Substitutions in a minibinder against a DUF4231 domain-containing protein

The binder covers a long, mostly helical surface on a DUF4231 domain-containing protein from Lactobacillales. One end of this surface is aromatic and aliphatic, the middle mixes aromatic rings with basic side chains, and the other end carries acidic residues around a tryptophan. All structures here are computed, and every outcome is inferred from them rather than measured.

The target sequence, which may be one domain of the protein: MAKMDEKNYIKFRLTDEIDWYDKKSMYHQKIFKRWKISSIISTTLIAPLTSTILMMHWMIYTISFLAAYSIFVESILSLLRYQDLWTSYRHICELLKKEKYMYLTKTGVYRDAELPFQDLVERCETIISSENINWTNLNQNKKEDKNK

The starting minibinder, 94 residues long: SEKKKELIIKIFALIQLILFAIILIIELLKNLKFTRKEKKYYKKKAEEGSESGKLRGKEAEKEEKKILLMIARNKAFIAENVKKVKELVKELAQ

Backbone model:
């Protein structure tokens, strides 16, 4: 009974959540880095291209586009919150991995724990629950702050 | 000639906005594909009894609806501004 509950929790709950957070973190990291690099390249090109305006007047349109693109990228990154989601999910993923490995090796909190599996479940579910509560509260607090 | 310069500037600005909206739709379509894969995966996990699968499946459904709404808004924006560009090009050709 206890062995089956422990195996089921680690396999079907803890490992699934670690995998979910890892996948979400990597997905948002890749997108954020791709957009951010393109914005940096666009912004960096403006200065050297500005010196060519006197030779090629149509370069004004190219420089204008590069500036507008950089602003657009920053707006997308803010709207879709790629950086916040990337770092938040990575943090939770690493916390859960740490708890899993410390439990399996019986180190830290689990070394002298009277009921180490119950401690594992409580600590991991607290970590997962704090992520869900924080996300919901951020959306609600944003609306309340605007009303104030 | 001044009128033609004004038309060219307006056309350039509208084309720029259309291009940005297209780029955003492409990104949203990629997000939609990823979200739909997640929705399928976690609904299957929920049928297997995973408590995590129930929660993540509902989150994926909400995200899918949000993405579809943003795509629809951007499609309408593109359609409206393409009409404006066509009208300005006709005026410029006179």
């Amino acid at each position: 009974m206890a062995k089956m509950d422990e195996k089921n929790y680690i396999k079907f709950r803890l490992t699934d959540e670690i995998d979910w957070y890892d996948k979400k973190s990597m997905y948002h990291q890749k997108i954020f880095k791709r957009w951010k690099i393109s914005s940096i390249i666009s912004t960096t090109l403006i200065a050297p291209l500005t010196s060519t305006i006197l030779m090629m007047h149509w370069m004004i349109y190219t420089i204008s586009f590069l500036a507008a693109y950089s602003i657009f990228v920053e707006s997308i990154l803010s709207l879709l919150r790629y950086q916040d989601l990337w770092t938040s999910y990575r943090h939770i993923c690493e916390l859960l991995k740490k708890e899993k490995y410390m439990y399996l090796t019986k180190t830290g909190v689990y070394r002298d724990a009277e009921l180490p599996f119950q401690d594992l479940v409580e600590r991991c579910e607290t970590i997962i629950s704090s992520e869900n509560i924080n996300w919901t509260n951020l959306n609600q607090n944003k609306k309340e702050d605007k009303n104030k | 000639s001044e009128k033609k310069k004004e038309l060219i500037i307006k056309i350039f600005a509208l084309i720029q906005l259309i291009l940005f909206a297209i780029i955003l739709i492409i990104e949203l379509l990629k997000n939609l594909k990823f979200t739909r894969k997640e929705k399928k995966y976690y609904k299957k996990k929920a049928e297997e009894g995973s408590e995590s699968g129930k929660l993540r499946g509902k989150e994926a459904e909400k995200e899918e609806k949000k993405i579809l709404l943003m795509i629809a808004r951007n499609k309408a924006f593109i359609a409206e501004n393409v009409k404006k560009v066509k009208e300005l090009v006709k005026e410029l050709a006179q």

The binder's first helix runs the length of the site, from Phe12 and Phe20 at the hydrophobic end to Tyr42 and Lys45 at the acidic end, where the second helix adds Ser52 and Arg56. Each mutant is made from the current lead, initially this starting design, and compared with it.

E27M+K30Y, in the first helix, leaves the prediction about level. Binder Glu27 forms a salt bridge with target Arg34 and hydrogen bonds to target Trp35 and Tyr82, whereas Met27 only packs against target Trp35 and Ile76. Tyr30 makes little contact but removes a positive charge near target Arg34. Gains and losses may cancel, and neither substitution is kept.

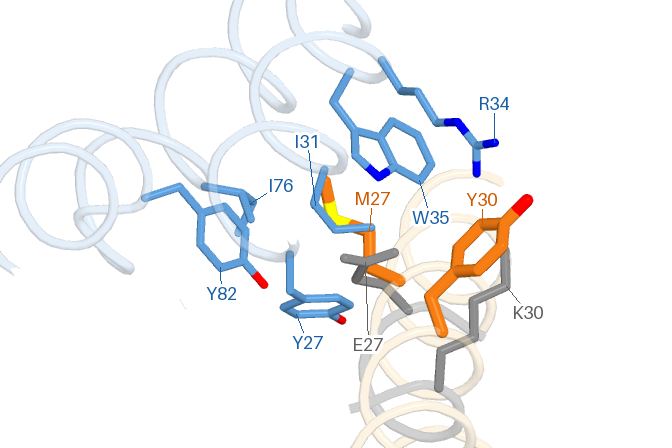
E27M+K30Y near target Tyr27, Arg34, Trp35 and Ile76, with old side chains gray, new ones orange and target residues blue. Only one of the repeated predictions is pictured each time, with dashes for its possible hydrogen bonds; the text counts only contacts that most of the models share.

E27L+N31Y+M70W comes out behind in the prediction and is dropped. It removes the polar contacts of binder Glu27, replaces the Asn31 amide that hydrogen bonds to target Tyr27 and Tyr82, and enlarges a second-helix residue that grazes target Leu80. The mutant cannot be placed reliably, so lost hydrogen bonds and crowding are only plausible causes.

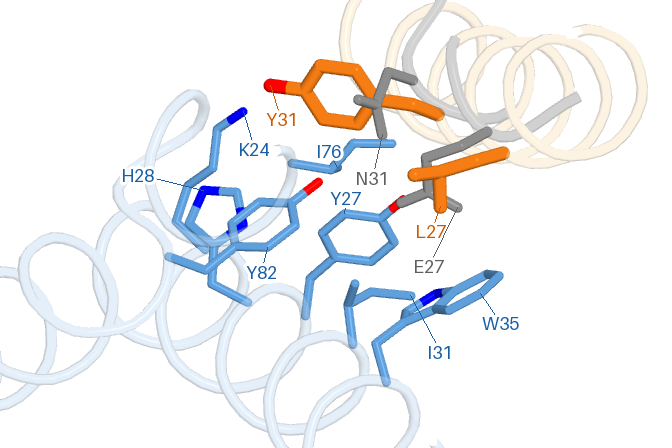
E27L+N31Y beside target Tyr27, Ile31, Trp35 and Tyr82.

F12K+K45N+S52D is expected to reduce affinity sharply. In the current lead, Phe12 rests on target Tyr61, Lys45 pairs with target Asp16, and Ser52 hydrogen bonds to target Glu17. No dependable complex emerges for the mutant, which is discarded. Charging a hydrophobic contact could hurt, as could making the binder more negative opposite an acidic patch.

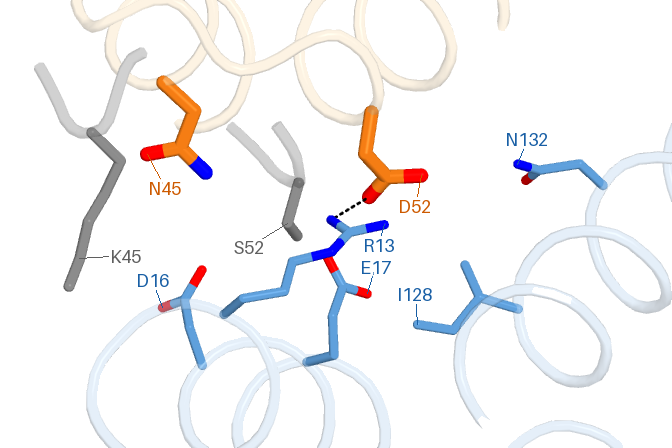
K45N+S52D near target Arg13, Asp16 and Glu17.

For S52Q alone, the predicted effect is neutral. Binder Gln52 gives up the serine's hydrogen bond to target Glu17, instead touching target Ile128 and Ser129 and bonding to the latter's backbone. One set of contacts apparently replaces the other, and Ser52 stays.

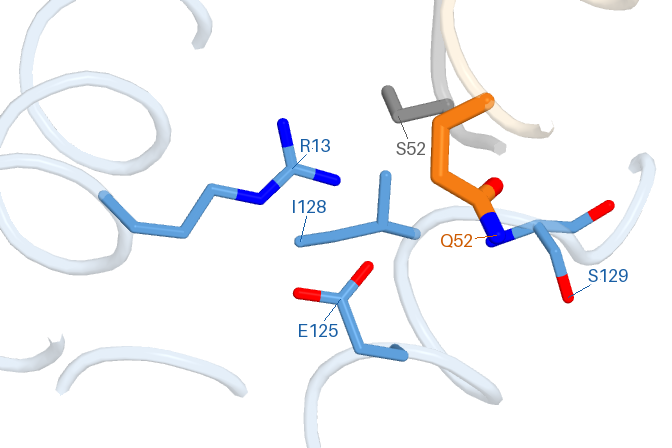
S52Q near target Ile128 and Ser129, with the old binder laid onto the new pose.

F12L+F20Y+K45Q falls far behind in the prediction and is set aside, its binding arrangement unresolved. Binder Phe20 lies among target Phe65, Ala68, Tyr69 and Phe72, where an added hydroxyl could be costly to bury. The binder also loses its ring against target Tyr61 and its charge opposite target Asp16, so no single substitution can be blamed.

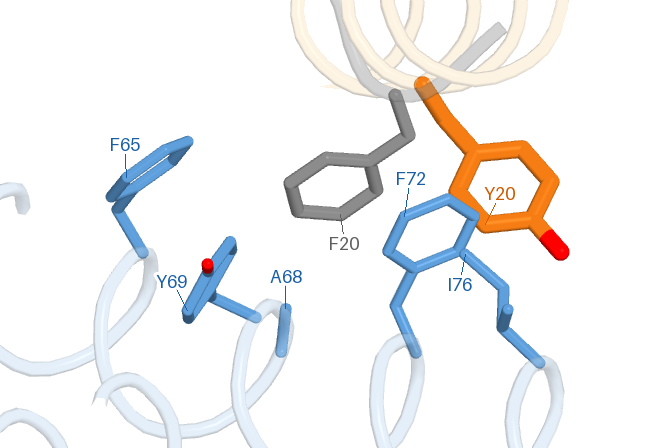
F20Y among target Phe65, Ala68, Tyr69 and Phe72, with the mutant laid onto the earlier design's pose.

Q16D is expected to leave affinity much as it is. Binder Gln16 lies against target Phe65, while the shorter aspartate finds no lasting partner, and binder Ile23 loses touch with target Trp35. These contacts seem to contribute little here. The current lead is unchanged.

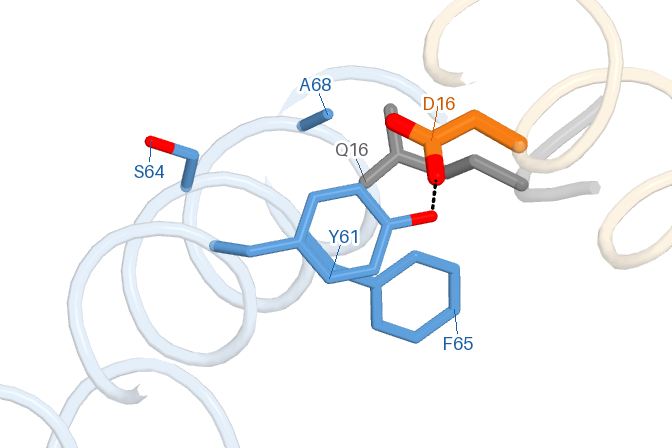
Q16D beside target Tyr61, Ser64, Phe65 and Ala68.

The predicted effect of L24W+S50Y is strongly negative, and the pair is rejected. Binder Leu24 meets target Ile76, and Ser50, in the loop between the helices, lightly touches target Phe12 and Asp16. Both replacements are much larger and may not fit, but there is no trustworthy model of the complex to confirm this.

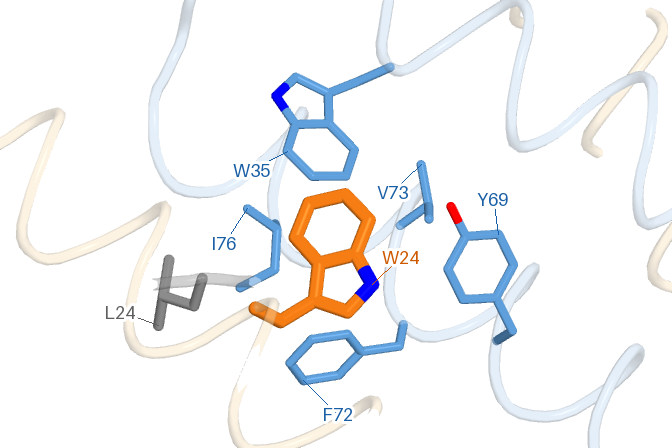
L24W near target Trp35, Phe72 and Ile76.

F12L+F34L+S50D comes out roughly even in the prediction and is not carried forward. Binder Leu34 keeps the phenylalanine's contact with target Tyr27, Leu12 only brushes target Tyr61, and Asp50 has no steady partner. The binder shifts, losing the Glu27 salt bridge and the packing of Tyr42 on target Trp20, but also separating Lys30 from target Arg34, which may partly compensate.

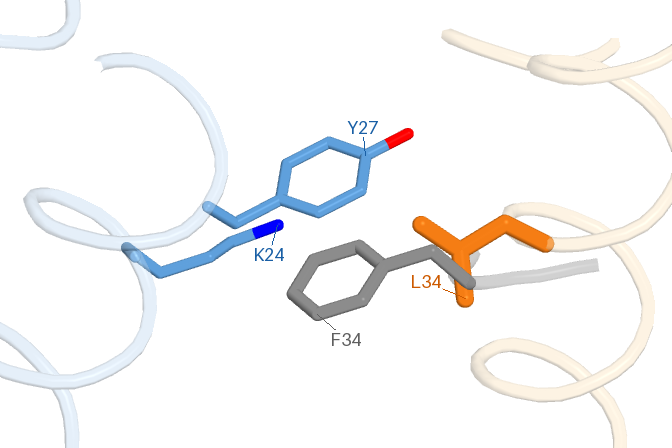
F34L beside target Lys24 and Tyr27.

E27Q+N31D is expected to enhance affinity and becomes the current lead. Binder Gln27 loses the salt bridge to target Arg34 but keeps the hydrogen bond to target Trp35 and packs against target Ile31, Trp35 and Tyr82. Asp31 retains the asparagine's hydrogen bonds to target Tyr27 and Tyr82, adding packing and a backbone hydrogen bond with Tyr27. A carboxylate is a good acceptor for tyrosine hydroxyls, and a neutral amide may sit more easily against hydrophobic neighbours, though the credit belongs to the pair.

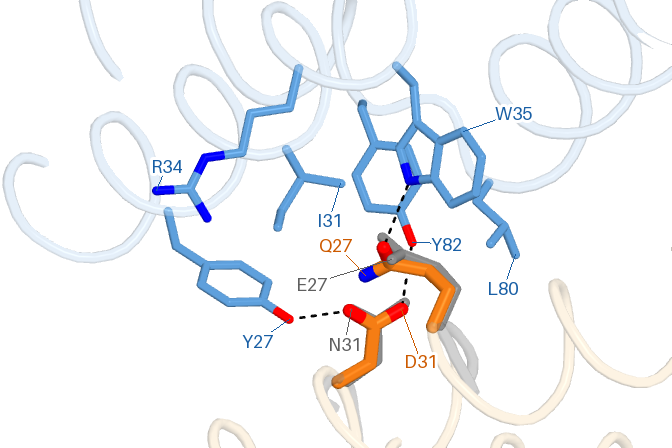
E27Q+N31D among target Tyr27, Ile31, Arg34, Trp35 and Tyr82.

With L24F+G57A, the prediction hardly moves, and the current lead stands. Binder Phe24 extends the leucine's contact with target Ile76 to Phe72, Leu79 and Leu80. Binder position 57 stays off the interface, while Arg56 gains a salt bridge to target Glu131. The contacts do not explain why these additions bring no benefit.

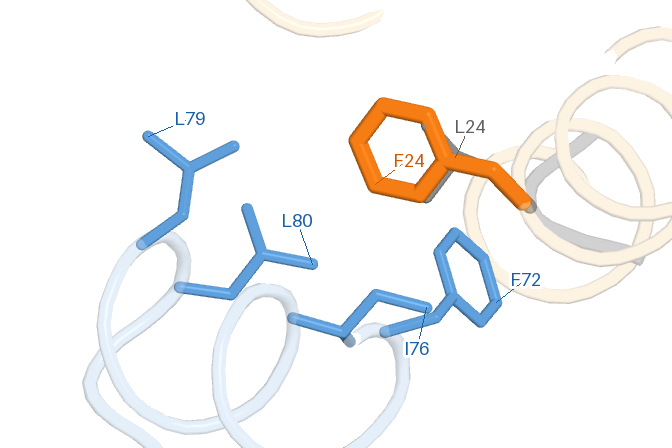
L24F against target Phe72, Ile76, Leu79 and Leu80.

I23E+M70L has a negative predicted effect and is not kept. Binder Ile23 packs against target Trp35 and Phe72, but Glu23 reaches only Phe72. Leu70 loses the methionine's contact with target Leu80, and binder Leu19 leaves target Phe65. Thinner packing and a charge among aromatic rings are both reasonable explanations.

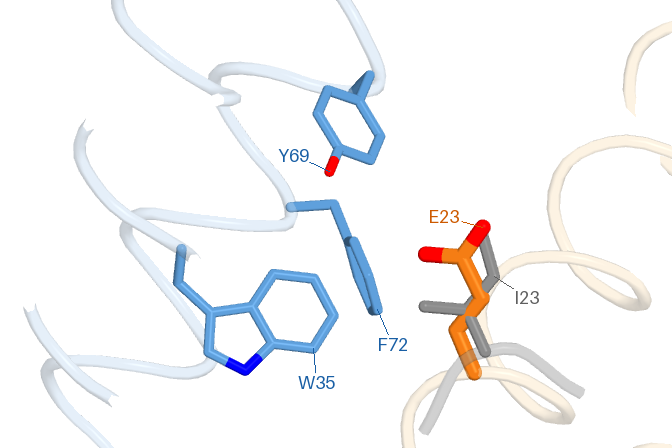
I23E near target Trp35, Tyr69 and Phe72.

E38L comes out ahead in the prediction and is carried forward. Binder Glu38 forms a salt bridge with target Lys24, whereas Leu38 packs against target Trp20, Lys23 and Lys24. Binder Tyr42 also gains hydrogen bonds to target Asp19 and the backbone of target Asp16 and Trp20. Lysine has a long hydrocarbon stem, and covering such stems beside a tryptophan may be worth more than an ion pair competing with water.

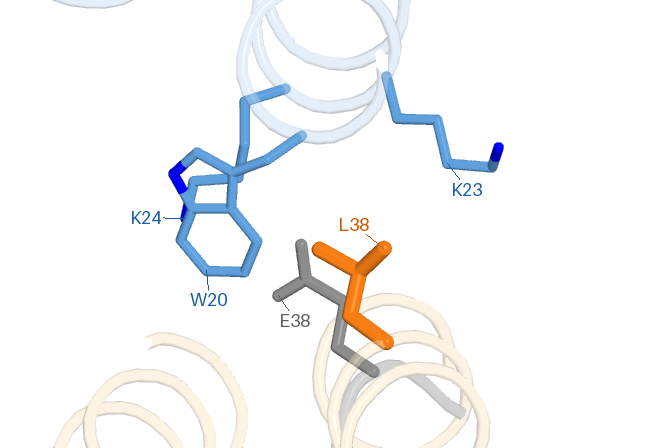
E38L against target Trp20, Lys23 and Lys24.

A large drop in affinity is expected for Q16I+Q27M+F34K, which yields no reliable complex and is abandoned. Binder Ile16 alters the contact with target Phe65, Met27 gives up the amide that bonds to target Trp35, and Lys34 puts a positive charge where a ring lies against target Lys24 and Tyr27. Earlier mutants tolerate changes at all three positions, including Met27, so repulsion from target Lys24 is a suspect, though untested alone.

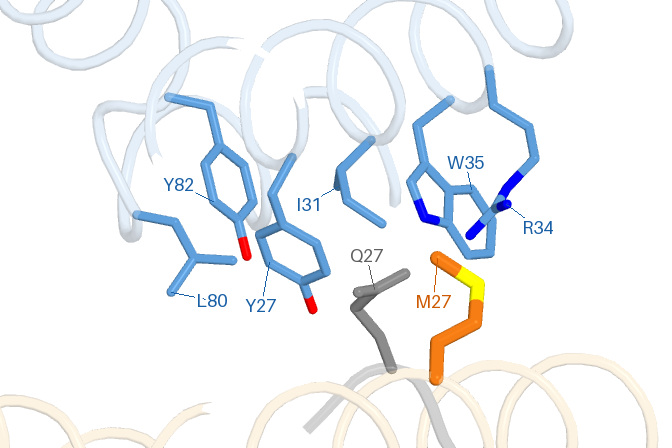
Q27M near target Ile31, Arg34, Trp35 and Tyr82.

Q27G+Y42V+R56I lands far behind in the prediction and is also dropped. It strips away the binder's Gln27 contacts, the Tyr42 hydrogen bonds, and the Arg56 side chain, which pairs with target Glu17, bonds to target Tyr21 and lies on target Trp20. The mutant's placement is uncertain, but these smaller, nonpolar residues presumably cannot replace that network.

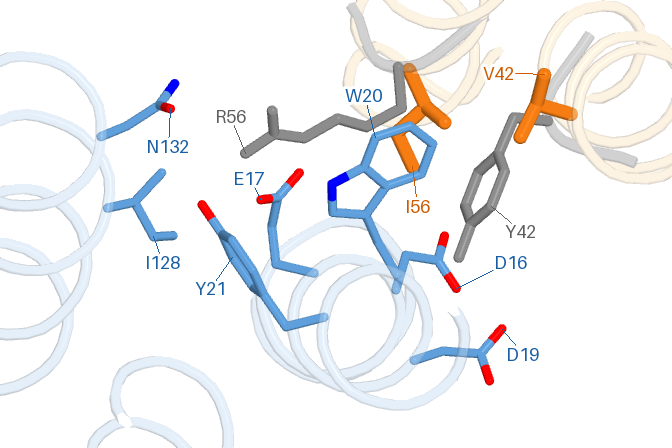
Y42V+R56I near target Glu17, Asp19, Trp20 and Tyr21, with the mutant laid onto the earlier design's pose.

For I23L+K30E+K66M, the predicted effect is positive, and all three enter the current lead. Binder Leu23 keeps target Phe72 and exchanges target Trp35 for Tyr69. Glu30 retains a backbone hydrogen bond with target Tyr27 and adds a salt bridge to target Arg34, which now also bonds to binder Gln27. Position 66 makes no steady contact before or after, and binder Leu24 loses target Ile76. The charge reversal is an appealing explanation, but no mutant isolates it.

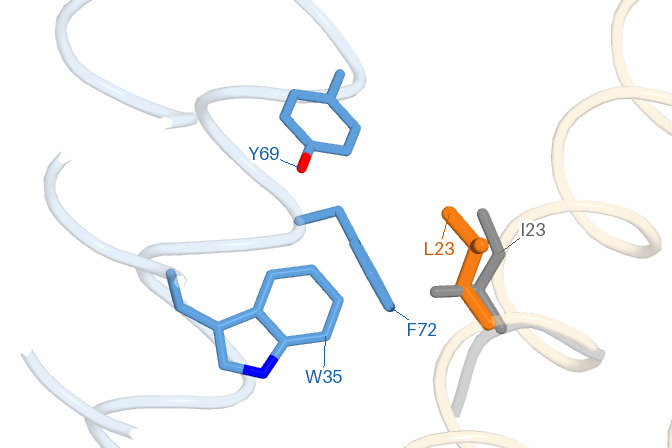
I23L beside target Trp35, Tyr69 and Phe72.

D31V+A60L is expected to reduce affinity greatly and is rejected. Binder Val31 cannot make the aspartate's side-chain hydrogen bonds to target Tyr27 and Tyr82, and valine suits helices rather poorly. Leu60 adds bulk where the binder's second helix just reaches target Trp20. With no credible docked arrangement, either could be responsible.

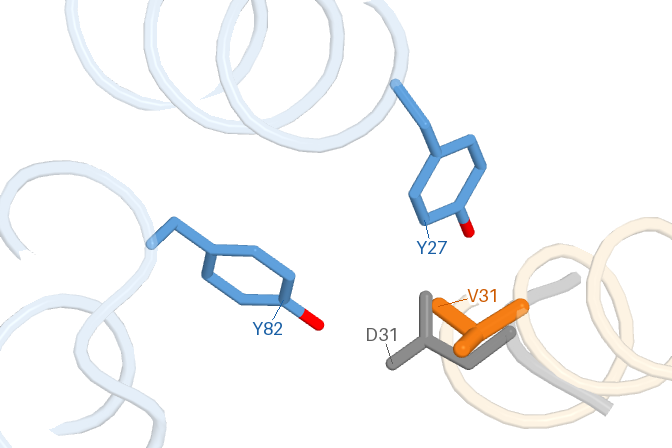
D31V beside target Tyr27 and Tyr82, with the mutant laid onto the earlier design's pose.

S50Q comes out behind in the prediction, so the serine stays. In the current lead, this loop residue hydrogen bonds to target Asp16 and the backbone of target Phe12, while Gln50 merely rests against that phenylalanine. Binder Tyr42 also loses its bonds to target Asp19 and the Asp16 backbone, and binder Ser52 its bond to the target Arg13 backbone. The longer side chain probably unsettles a closely fitted turn.

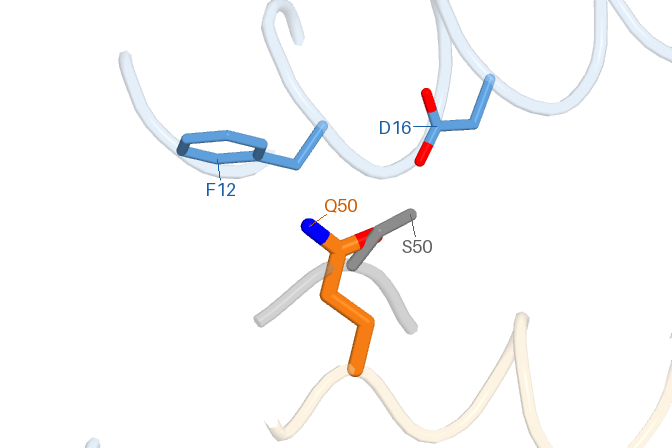
S50Q beside target Phe12 and Asp16.

The best design overall carries I23L+E27Q+K30E+N31D+E38L+K66M. It comes out far ahead of the start in the prediction, with a confidently modelled interface.

Its sequence: SEKKKELIIKIFALIQLILFAILLIIQLLEDLKFTRKLKKYYKKKAEEGSESGKLRGKEAEKEEKMILLMIARNKAFIAENVKKVKELVKELAQ

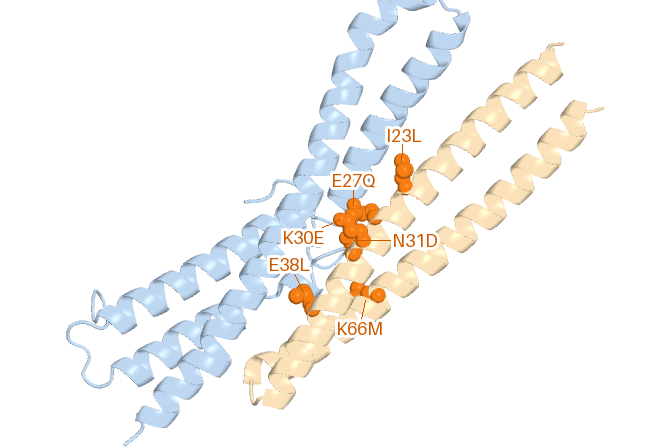
The whole final complex, with the target pale blue, the binder pale orange and side chains that differ from the start as orange spheres.

At the target's hydrophobic end, the predictions favor nonpolar binder side chains: Phe20 against target Phe65, Ala68, Tyr69 and Phe72, with Leu23 alongside and Phe12 on target Tyr61. In the middle, they favor neutral Gln27 at target Trp35, acidic Glu30 opposite target Arg34, and Asp31 bonding to target Tyr27 and Tyr82. Binder position 34 takes a hydrophobic residue against target Tyr27. Leu38, over target Trp20 and the neighbouring lysines, is the only predicted gain traced to a single substitution.

At the acidic end, the favored binder offers hydrogen bonds from Tyr42 and the small Ser50 and Ser52, with Lys45 facing target Asp16 and Arg56 facing target Glu17 and Glu131. The predictions argue against lengthening binder Ser50 to glutamine. Less certainly, because the evidence comes from combined substitutions, they also argue against charges at binder positions 12, 23 and 34, tyrosine at 20, tryptophan at 24, and hydrophobic replacements for the hydrogen-bonding side chains at 31, 42 and 56.